Scientist: The target is a SnoaL-like domain-containing protein from Actinomycetes, possibly a single domain of it.

Target sequence: MTDSALLASLLERVQLLEDKAAIHEVLTAYGPAVDAGDAEAVGELWAEDAVYDVDIRLMEGRDAIMKMVRTRPHQDYIEEGCGHLLDPVHIRVDGDTAVATCHSLLLRRNADSDSFRVWRVSANRFELARIDGSWKIVRRTSRLLDGSTAARDLLASARR

Starting binder sequence: MEIIKIDAPLLEIKRLLKKYEEDEGYTIKPEDYYDDKDNEAGTKFTLTNKNGDEKIIIAFEDPA

This is the structural model for those sequences.
Amino acid sequence: MTDSALLASLLERVQLLEDKAAIHEVLTAYGPAVDAGDAEAVGELWAEDAVYDVDIRLMEGRDAIMKMVRTRPHQDYIEEGCGHLLDPVHIRVDGDTAVATCHSLLLRRNADSDSFRVWRVSANRFELARIDGSWKIVRRTSRLLDGSTAARDLLASARR
Amino acid sequence: MEIIKIDAPLLEIKRLLKKYEEDEGYTIKPEDYYDDKDNEAGTKFTLTNKNGDEKIIIAFEDPA
């Protein structure tokens, strides 16, 4: 292998590791940002024309997602106490695009006790793209894990 | 016309809609809901059946 071919191979391997790390940072920033009520920080994670498709709600565009953070019921949930958690993500990168899958949990504080309750458990599929040197969420599909095939198919899509 | 506002777990909202659709024969049409001041956001479901009965369910569930 020539020195130029070796360098090209090493740069490709480093790029893949850096891309996975960058995508991991984007996705792990989401829960803390929404729970802090930080609509601007949330907005930075999404492409301008991103789509968030969540069971009964479809948010088209970064601005719609940021508006969701600023309005009720989200503001009520964070005021009462909640956590929007993603579990460890499974990431596959293909050049300037990527797919990630994970579970998400919404935990809410019980007003009348010293506990939290699980409010929902969902399957998530993220589609990401490198845009102007930064990884952004282009589409998130979330489906309630209520036994439906739709939610299970989202998780299975990690293999495709 | 009956208008029901519900702030409940997504599982409960979906179970209620399924009951109206499957057990009571309603057709369900969703659309975005915002109150007059744009402070509350949700989904408005317009339910109609073959008899012309109409119900509205406005569901509030945090999609974040």

Colleague: Every structure and outcome here is a computer prediction, with no lab measurement behind it.

Scientist: With binder alanine 8 to aspartate and aspartate 62 to histidine, is the mutant predicted to bind more tightly than the starting sequence?

Colleague: No, predicted binding is far weaker. Position 8 has little target contact either way. Asp62 hydrogen-bonds to the target's His74 and His84, and histidine trades both bonds for one to target Arg57. That may be the cost, though the two substitutions aren't separated. The start remains the parent sequence.

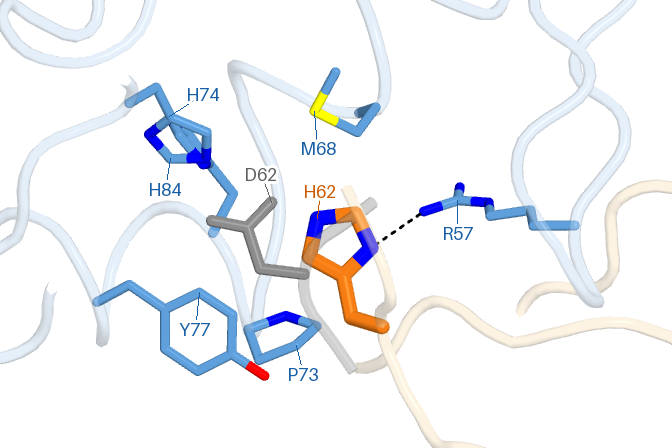
Binder aspartate 62 to histidine near target Arg57, His74 and His84, with the old side chain gray, the new one orange and target residues blue. Here and below, any dashes link polar atoms that lie close in one sampled model; a bond that most other predictions lack is treated as absent in the text.

Scientist: How would glutamate 40 to lysine with proline 63 to glycine change the interaction?

Colleague: It is predicted to weaken it. Lys40 reaches the target's Arg57, but glycine gives up the proline's contacts with target Val54, Arg57, Met59 and Met68, and the binder shifts. Removing a side chain from that largely hydrophobic patch is a plausible cause.

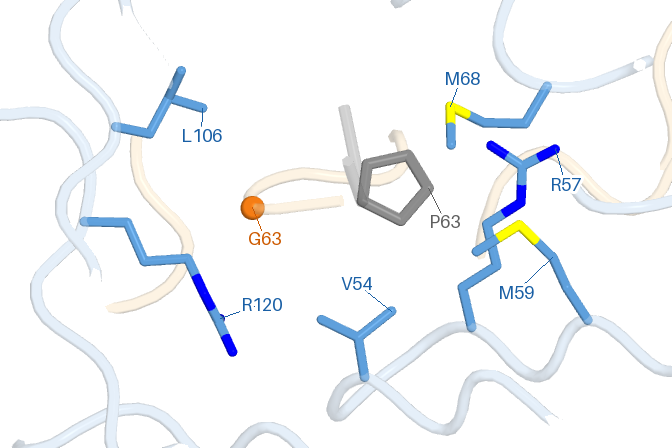
Binder proline 63 to glycine, with target Val54, Arg57, Met59 and Met68.

Scientist: Does alanine 64 to valine, at the binder's last residue, weaken or strengthen the modelled association?

Colleague: It weakens it in the prediction. Alanine nestles against the target's Val34, Met68 and His84, its backbone hydrogen-bonded to target Tyr30 and Tyr52. Valine keeps the side-chain contacts but swaps the Tyr30 bond for one to target Arg140. I infer that extra bulk unseats the chain end.

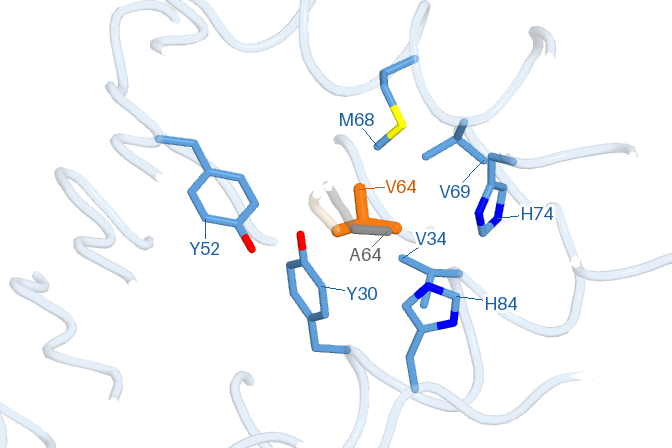
Binder alanine 64 to valine, with target Tyr30, Val34, Tyr52 and Met68.

Scientist: Would a mutant with asparagine 39 to histidine and aspartate 62 to isoleucine be predicted to bind more weakly or more strongly?

Colleague: More weakly, the predictions say. His39 keeps the backbone pairing with the target's Arg72. Ile62 lies against target Pro73, His74 and Tyr77, but its side chain cannot hydrogen-bond to the histidines. Nonpolar contact may be a poor replacement there.

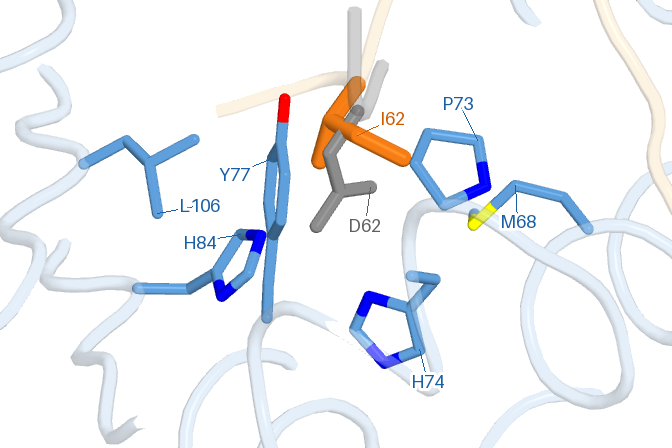
Binder aspartate 62 to isoleucine, with target Pro73, His74, Tyr77 and His84.

Scientist: Is a mutant with aspartate 7 to glutamate and threonine 43 to valine expected to bind more tightly?

Colleague: Yes, tighter binding is predicted, and it becomes the parent sequence. Position 7 only grazes the target either way. On the binder's third strand, Val43 exchanges threonine's hydrogen bond to the backbone of target Ile56 for contact with target Arg57. Nearby, binder Glu40 gains a salt bridge to target Arg72. The strand may sit better, though neither substitution can take sole credit.

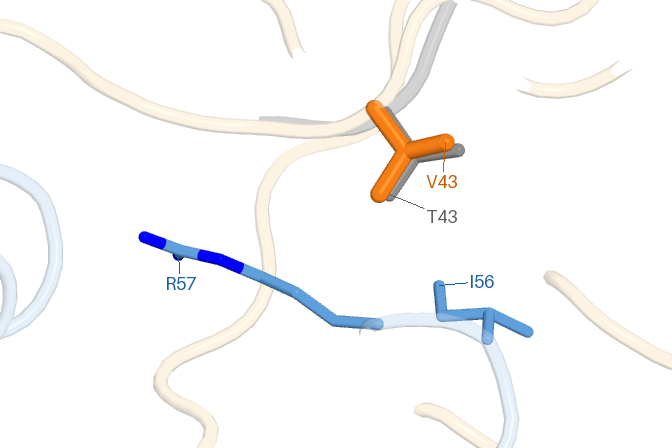
Binder threonine 43 to valine, with target Ile56 and Arg57.

Scientist: What would alanine 41 to lysine with phenylalanine 60 to tryptophan do to the interaction?

Colleague: It is predicted to weaken it. Trp60 makes fuller contact with the target's Pro73. Lys41 keeps the backbone bond to target Arg72 but brings a positive charge close to target Arg57, so repulsion is a reasonable suspect.

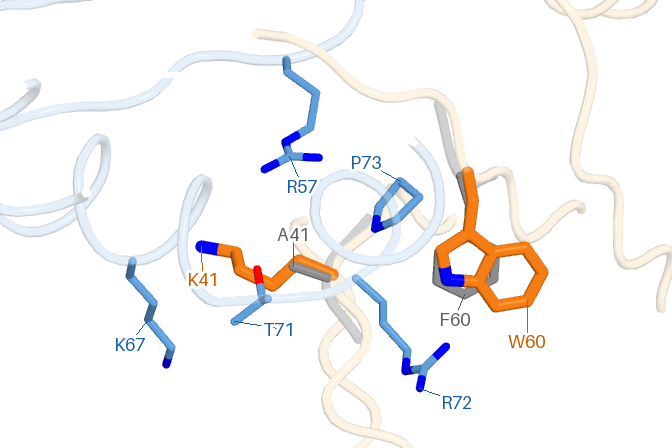
Binder alanine 41 to lysine and phenylalanine 60 to tryptophan, with target Arg57, Arg72 and Pro73.

Scientist: Do proline 9 to tryptophan and glutamate 40 to glutamine strengthen or weaken the computed association?

Colleague: They weaken it in the prediction, and the binder shifts position. Pro9 rests on the target's Trp119, whereas tryptophan finds no lasting partner. Neutral Gln40 still touches target Arg72 but loses the salt bridge. Either loss could matter.

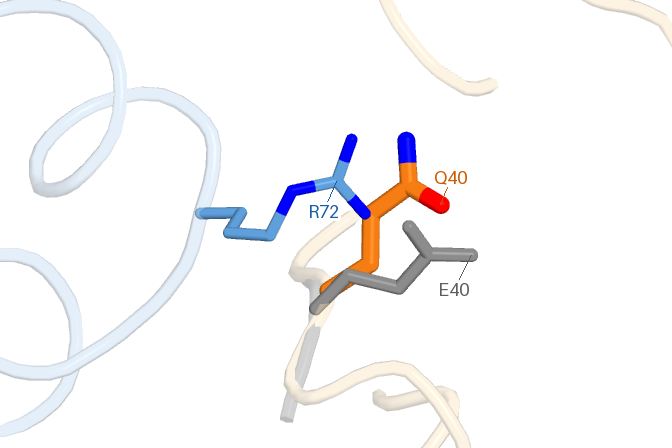
Binder glutamate 40 to glutamine, with target Arg72.

Scientist: Would glutamate 7 to aspartate with tyrosine 34 to phenylalanine be expected to make a weaker binder or a stronger one?

Colleague: Probably neither; predicted binding is roughly equal, so the parent sequence stays. Asp7 adds a hydrogen bond to the target's Tyr77. Phe34 leans on target Lys67 just as tyrosine does, suggesting the hydroxyl contributes little.

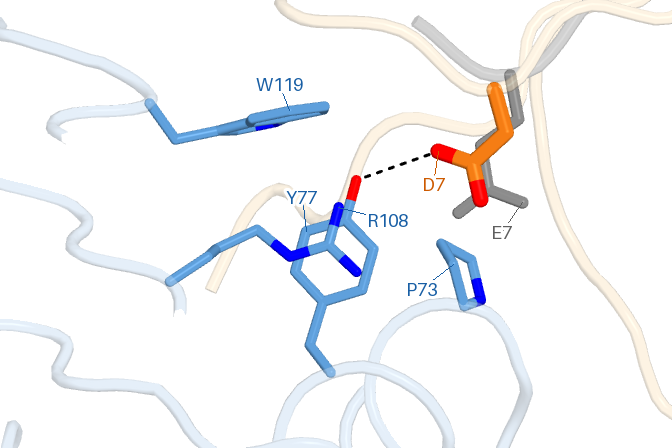
Binder glutamate 7 to aspartate, with target Pro73 and Tyr77.

Scientist: Do aspartate 38 to tyrosine and alanine 64 to glutamine tighten predicted binding?

Colleague: No, it is computed to be weaker. Position 38 only brushes the target's Arg72 with either residue. Gln64 hydrogen-bonds to target Ser104 but abandons alanine's contacts with target Val34, Met68 and His84. The longer side chain seems not to fit where the methyl group sits.

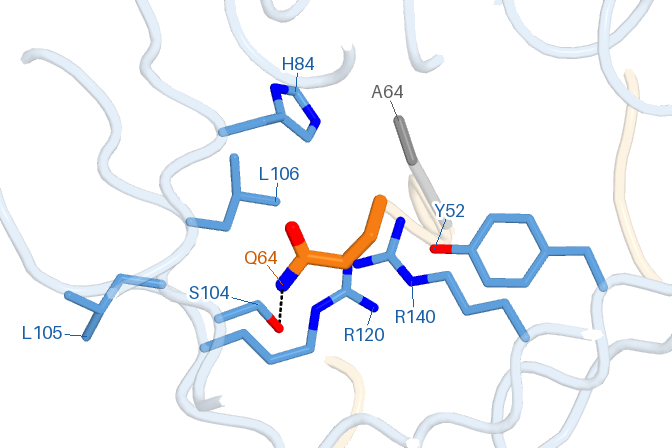
Binder alanine 64 to glutamine, with target Tyr52, His84, Ser104 and Arg120.

Scientist: How would isoleucine 13 to methionine with alanine 64 to tyrosine affect the interaction?

Colleague: It is expected to weaken it greatly. Met13, in the binder's helix, preserves contact with the target's Ile56. Tyr64 touches target Tyr52 and Met68 but loses the backbone bonds to target Tyr30 and Tyr52, probably because the ring is too large.

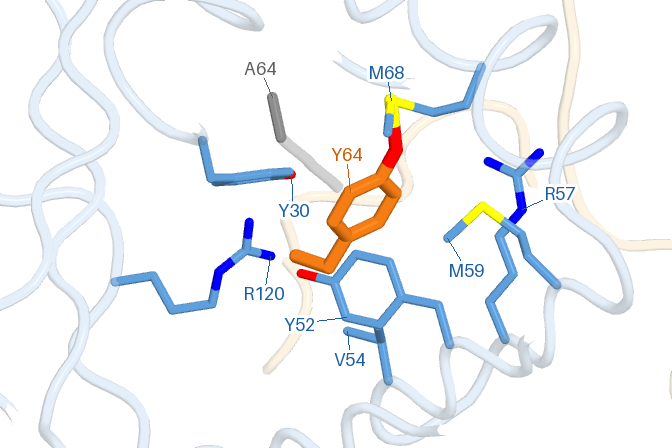
Binder alanine 64 to tyrosine, with the old binder laid onto the new pose, beside target Tyr30, Tyr52 and Met68.

Scientist: Do valine 43 to asparagine and alanine 64 to asparagine weaken or strengthen the predicted association?

Colleague: They weaken the modelled association sharply. Asn43 still meets the target's Arg57, but binder Asn39 loses its hold on target Arg70 and Thr71. Asn64 hydrogen-bonds to target Arg120, Ser122 and Ser142 while forfeiting alanine's snug contacts. Extra hydrogen bonds apparently don't make up for the losses.

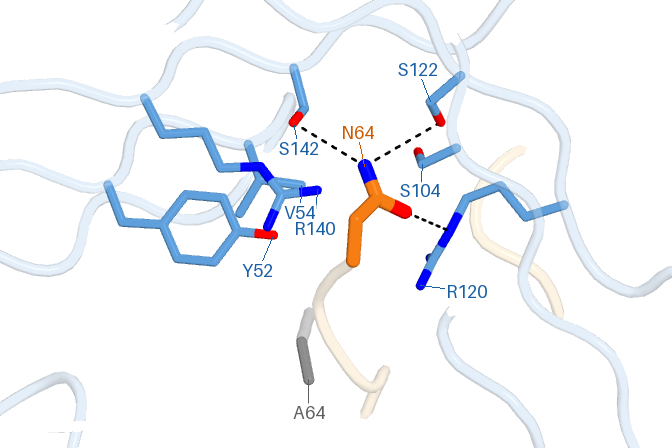
Binder alanine 64 to asparagine, with target Arg120, Ser122 and Ser142.

Scientist: Would a mutant with alanine 41 to aspartate and proline 63 to methionine be expected to bind more weakly or more strongly?

Colleague: More strongly, by prediction, and this is the new parent sequence. Asp41 keeps its backbone pairing, touches the target's Thr71 and forms a salt bridge with target Arg57, the residue lysine appeared to repel. Met63 retains target Val54 and Arg57 and reaches Ile56 instead of Met59 and Met68. Either substitution or both could be responsible.

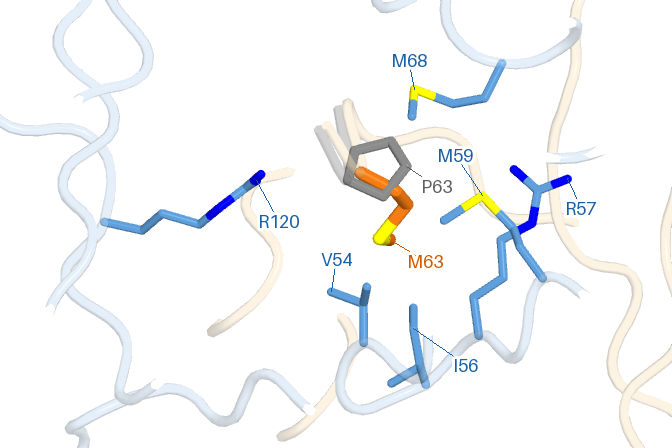
Binder proline 63 to methionine, with target Val54, Ile56, Arg57, Met59 and Met68.

Scientist: With proline 9 to tyrosine and phenylalanine 45 to isoleucine, is binding predicted to be tighter?

Colleague: No, the prediction is much weaker binding. Tyr9 still contacts the target's Trp119, but Ile45 loses the phenyl ring's contact with target Ile56. Binder Glu61 also loses hydrogen bonds to target Tyr77 and Trp119. Position 45 may need the ring's reach, though tyrosine could share the blame.

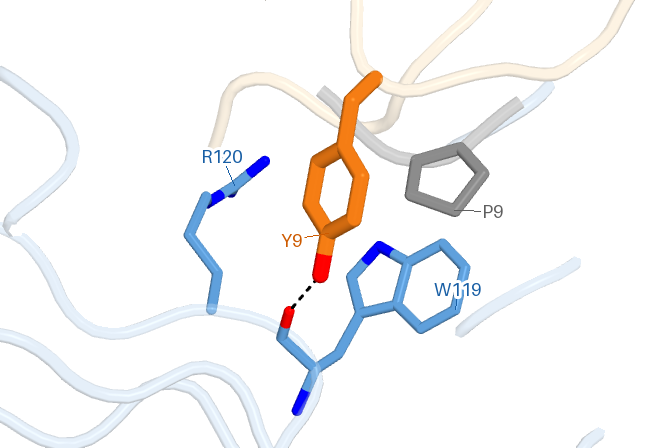
Binder proline 9 to tyrosine, with target Trp119 and Arg120.

Scientist: How would phenylalanine 60 to leucine change the interaction?

Colleague: It is predicted to strengthen it, so Leu60 joins the parent sequence. Both side chains lie against the target's Pro73 from the binder's fourth strand, and the contacts don't explain the gain.

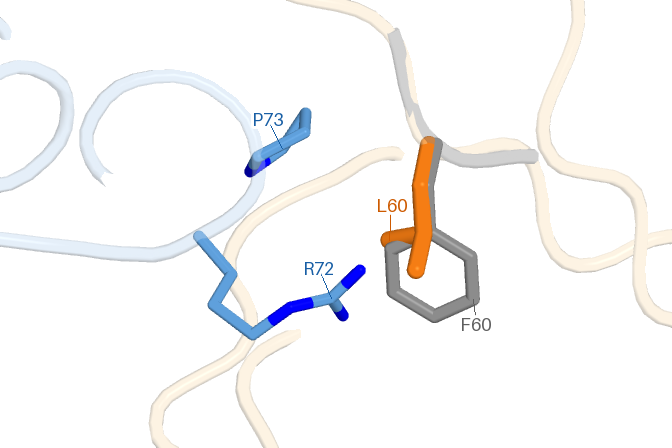
Binder phenylalanine 60 to leucine, with target Arg72 and Pro73.

Scientist: Does glutamate 61 to tryptophan weaken or strengthen the modelled association?

Colleague: It is predicted to do neither, and Glu61 stays. Glutamate forms a salt bridge with the target's Arg120 and hydrogen bonds with target Tyr77 and Trp119. Tryptophan gives these up and settles against target Ile56 and Arg57, which perhaps compensates.

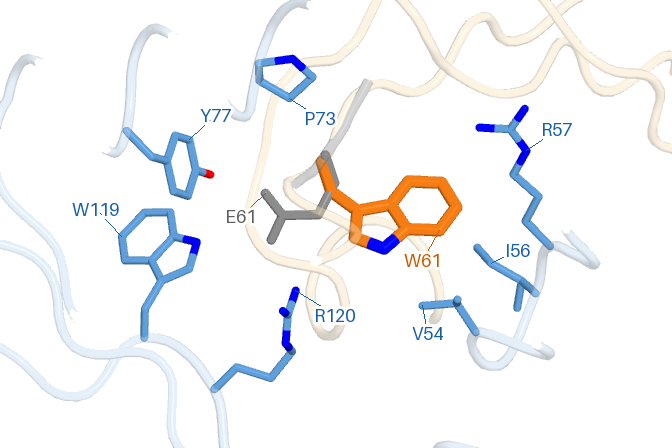
Binder glutamate 61 to tryptophan, with target Ile56, Arg57, Tyr77, Trp119 and Arg120.

Scientist: Would the glutamate 61 to arginine mutant be predicted to bind more weakly or more strongly?

Colleague: Far more weakly, by prediction. Arg61 pairs with the target's Asp55 but puts a positive charge beside target Arg120, and Leu11 in the binder's helix loses contact with target Leu144 and Asp146. Since tryptophan tolerates losing the original salt bridge, the reversed charge is the likelier problem.

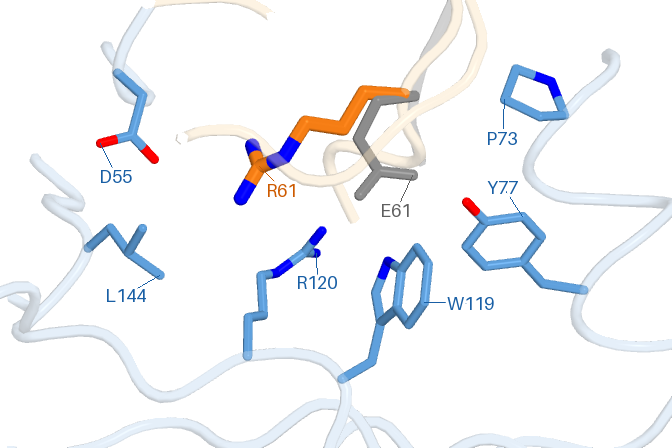
Binder glutamate 61 to arginine, with target Asp55, Arg120 and Leu144.

Scientist: Do valine 43 to tyrosine and glutamate 61 to valine give tighter predicted binding?

Colleague: No, it is predicted to be weaker. Tyr43 touches the target's Ile56 as well as Arg57, but Val61 hardly reaches the target. It may lose glutamate's polar bonds without gaining anything like tryptophan's contacts, although Tyr43 isn't tested alone.

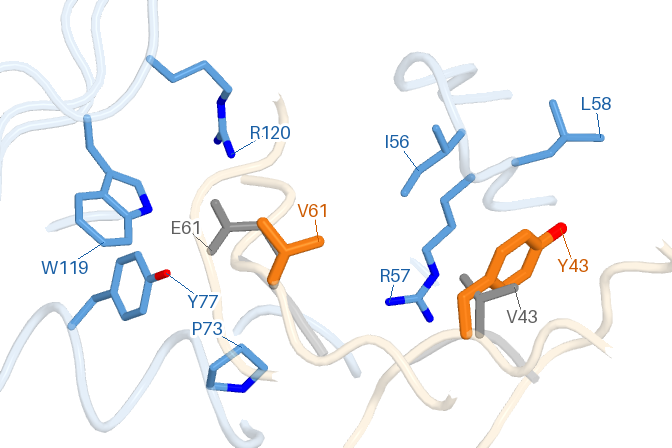
Binder glutamate 61 to valine and valine 43 to tyrosine, with target Ile56, Arg57 and Arg120.

Scientist: What would aspartate 41 to histidine with aspartate 62 to alanine do to the interaction?

Colleague: It is expected to weaken it, leaving the parent sequence unchanged. His41 touches more of the target, including Lys67 and Met68, but has only a hydrogen bond to target Arg57 in place of the salt bridge. Ala62 loses the bonds to target His74 and His84. Either carboxylate could be missed.

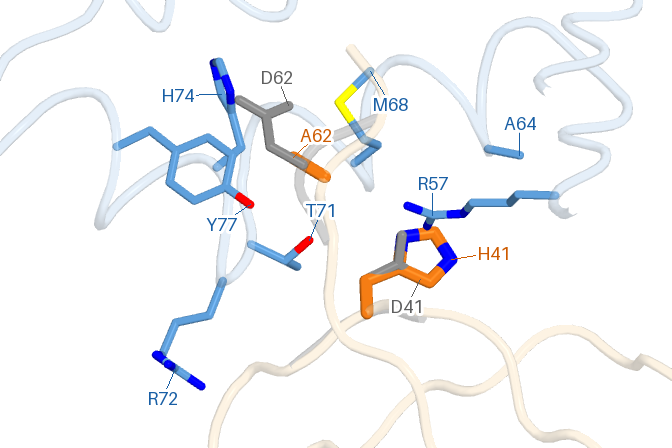
Binder aspartate 41 to histidine and aspartate 62 to alanine, with target Arg57, Met68, Thr71 and His74.

Scientist: Which design is best overall?

Colleague: The current parent sequence, which carries Glu7, Asp41, Val43, Leu60 and Met63. It ranks far above the start, with a confidently predicted interface.

Final binder sequence: MEIIKIEAPLLEIKRLLKKYEEDEGYTIKPEDYYDDKDNEDGVKFTLTNKNGDEKIIIALEDMA

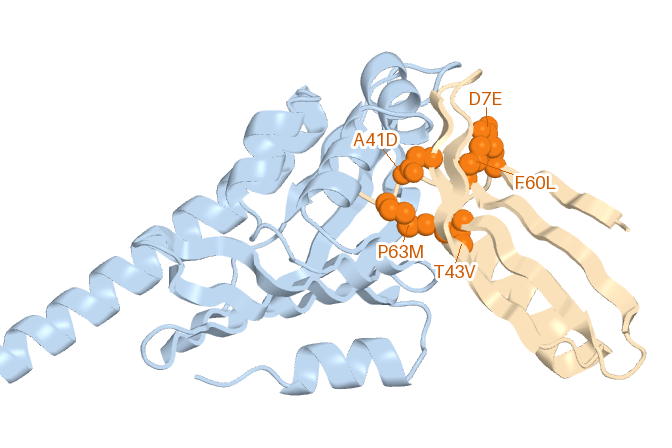
The final complex, with the target pale blue, the binder pale orange and side chains that differ from the start as orange spheres.

Scientist: What does this target want from a binder?

Colleague: At the binder's tail, the predictions favor a small Ala64 with its backbone bonded to target Tyr30 and Tyr52, a hydrophobic side chain at 63 against target Val54, and Asp62 bonded to target His74 and His84. They prefer leucine to phenylalanine at 60, and accept glutamate or tryptophan at 61.

Along the third strand, they favor backbone pairing from 39 and 41 to target Arg72, acids at 40 and 41 facing target Arg72 and Arg57, and valine at 43. The best design also keeps Pro9 on target Trp119, surrounds target Ile56 with Leu10, Ile13 and Phe45, and pairs Lys14 with target Asp55 and Asp146, though none of these is tested alone.

The predictions discourage anything larger than alanine at 64, glycine at 63, losing the acid at 62, and positive charge at 41 or 61 beside the target's arginines. Of these warnings, only valine at 64 and arginine at 61 come from single substitutions; the rest are inferred from pairs.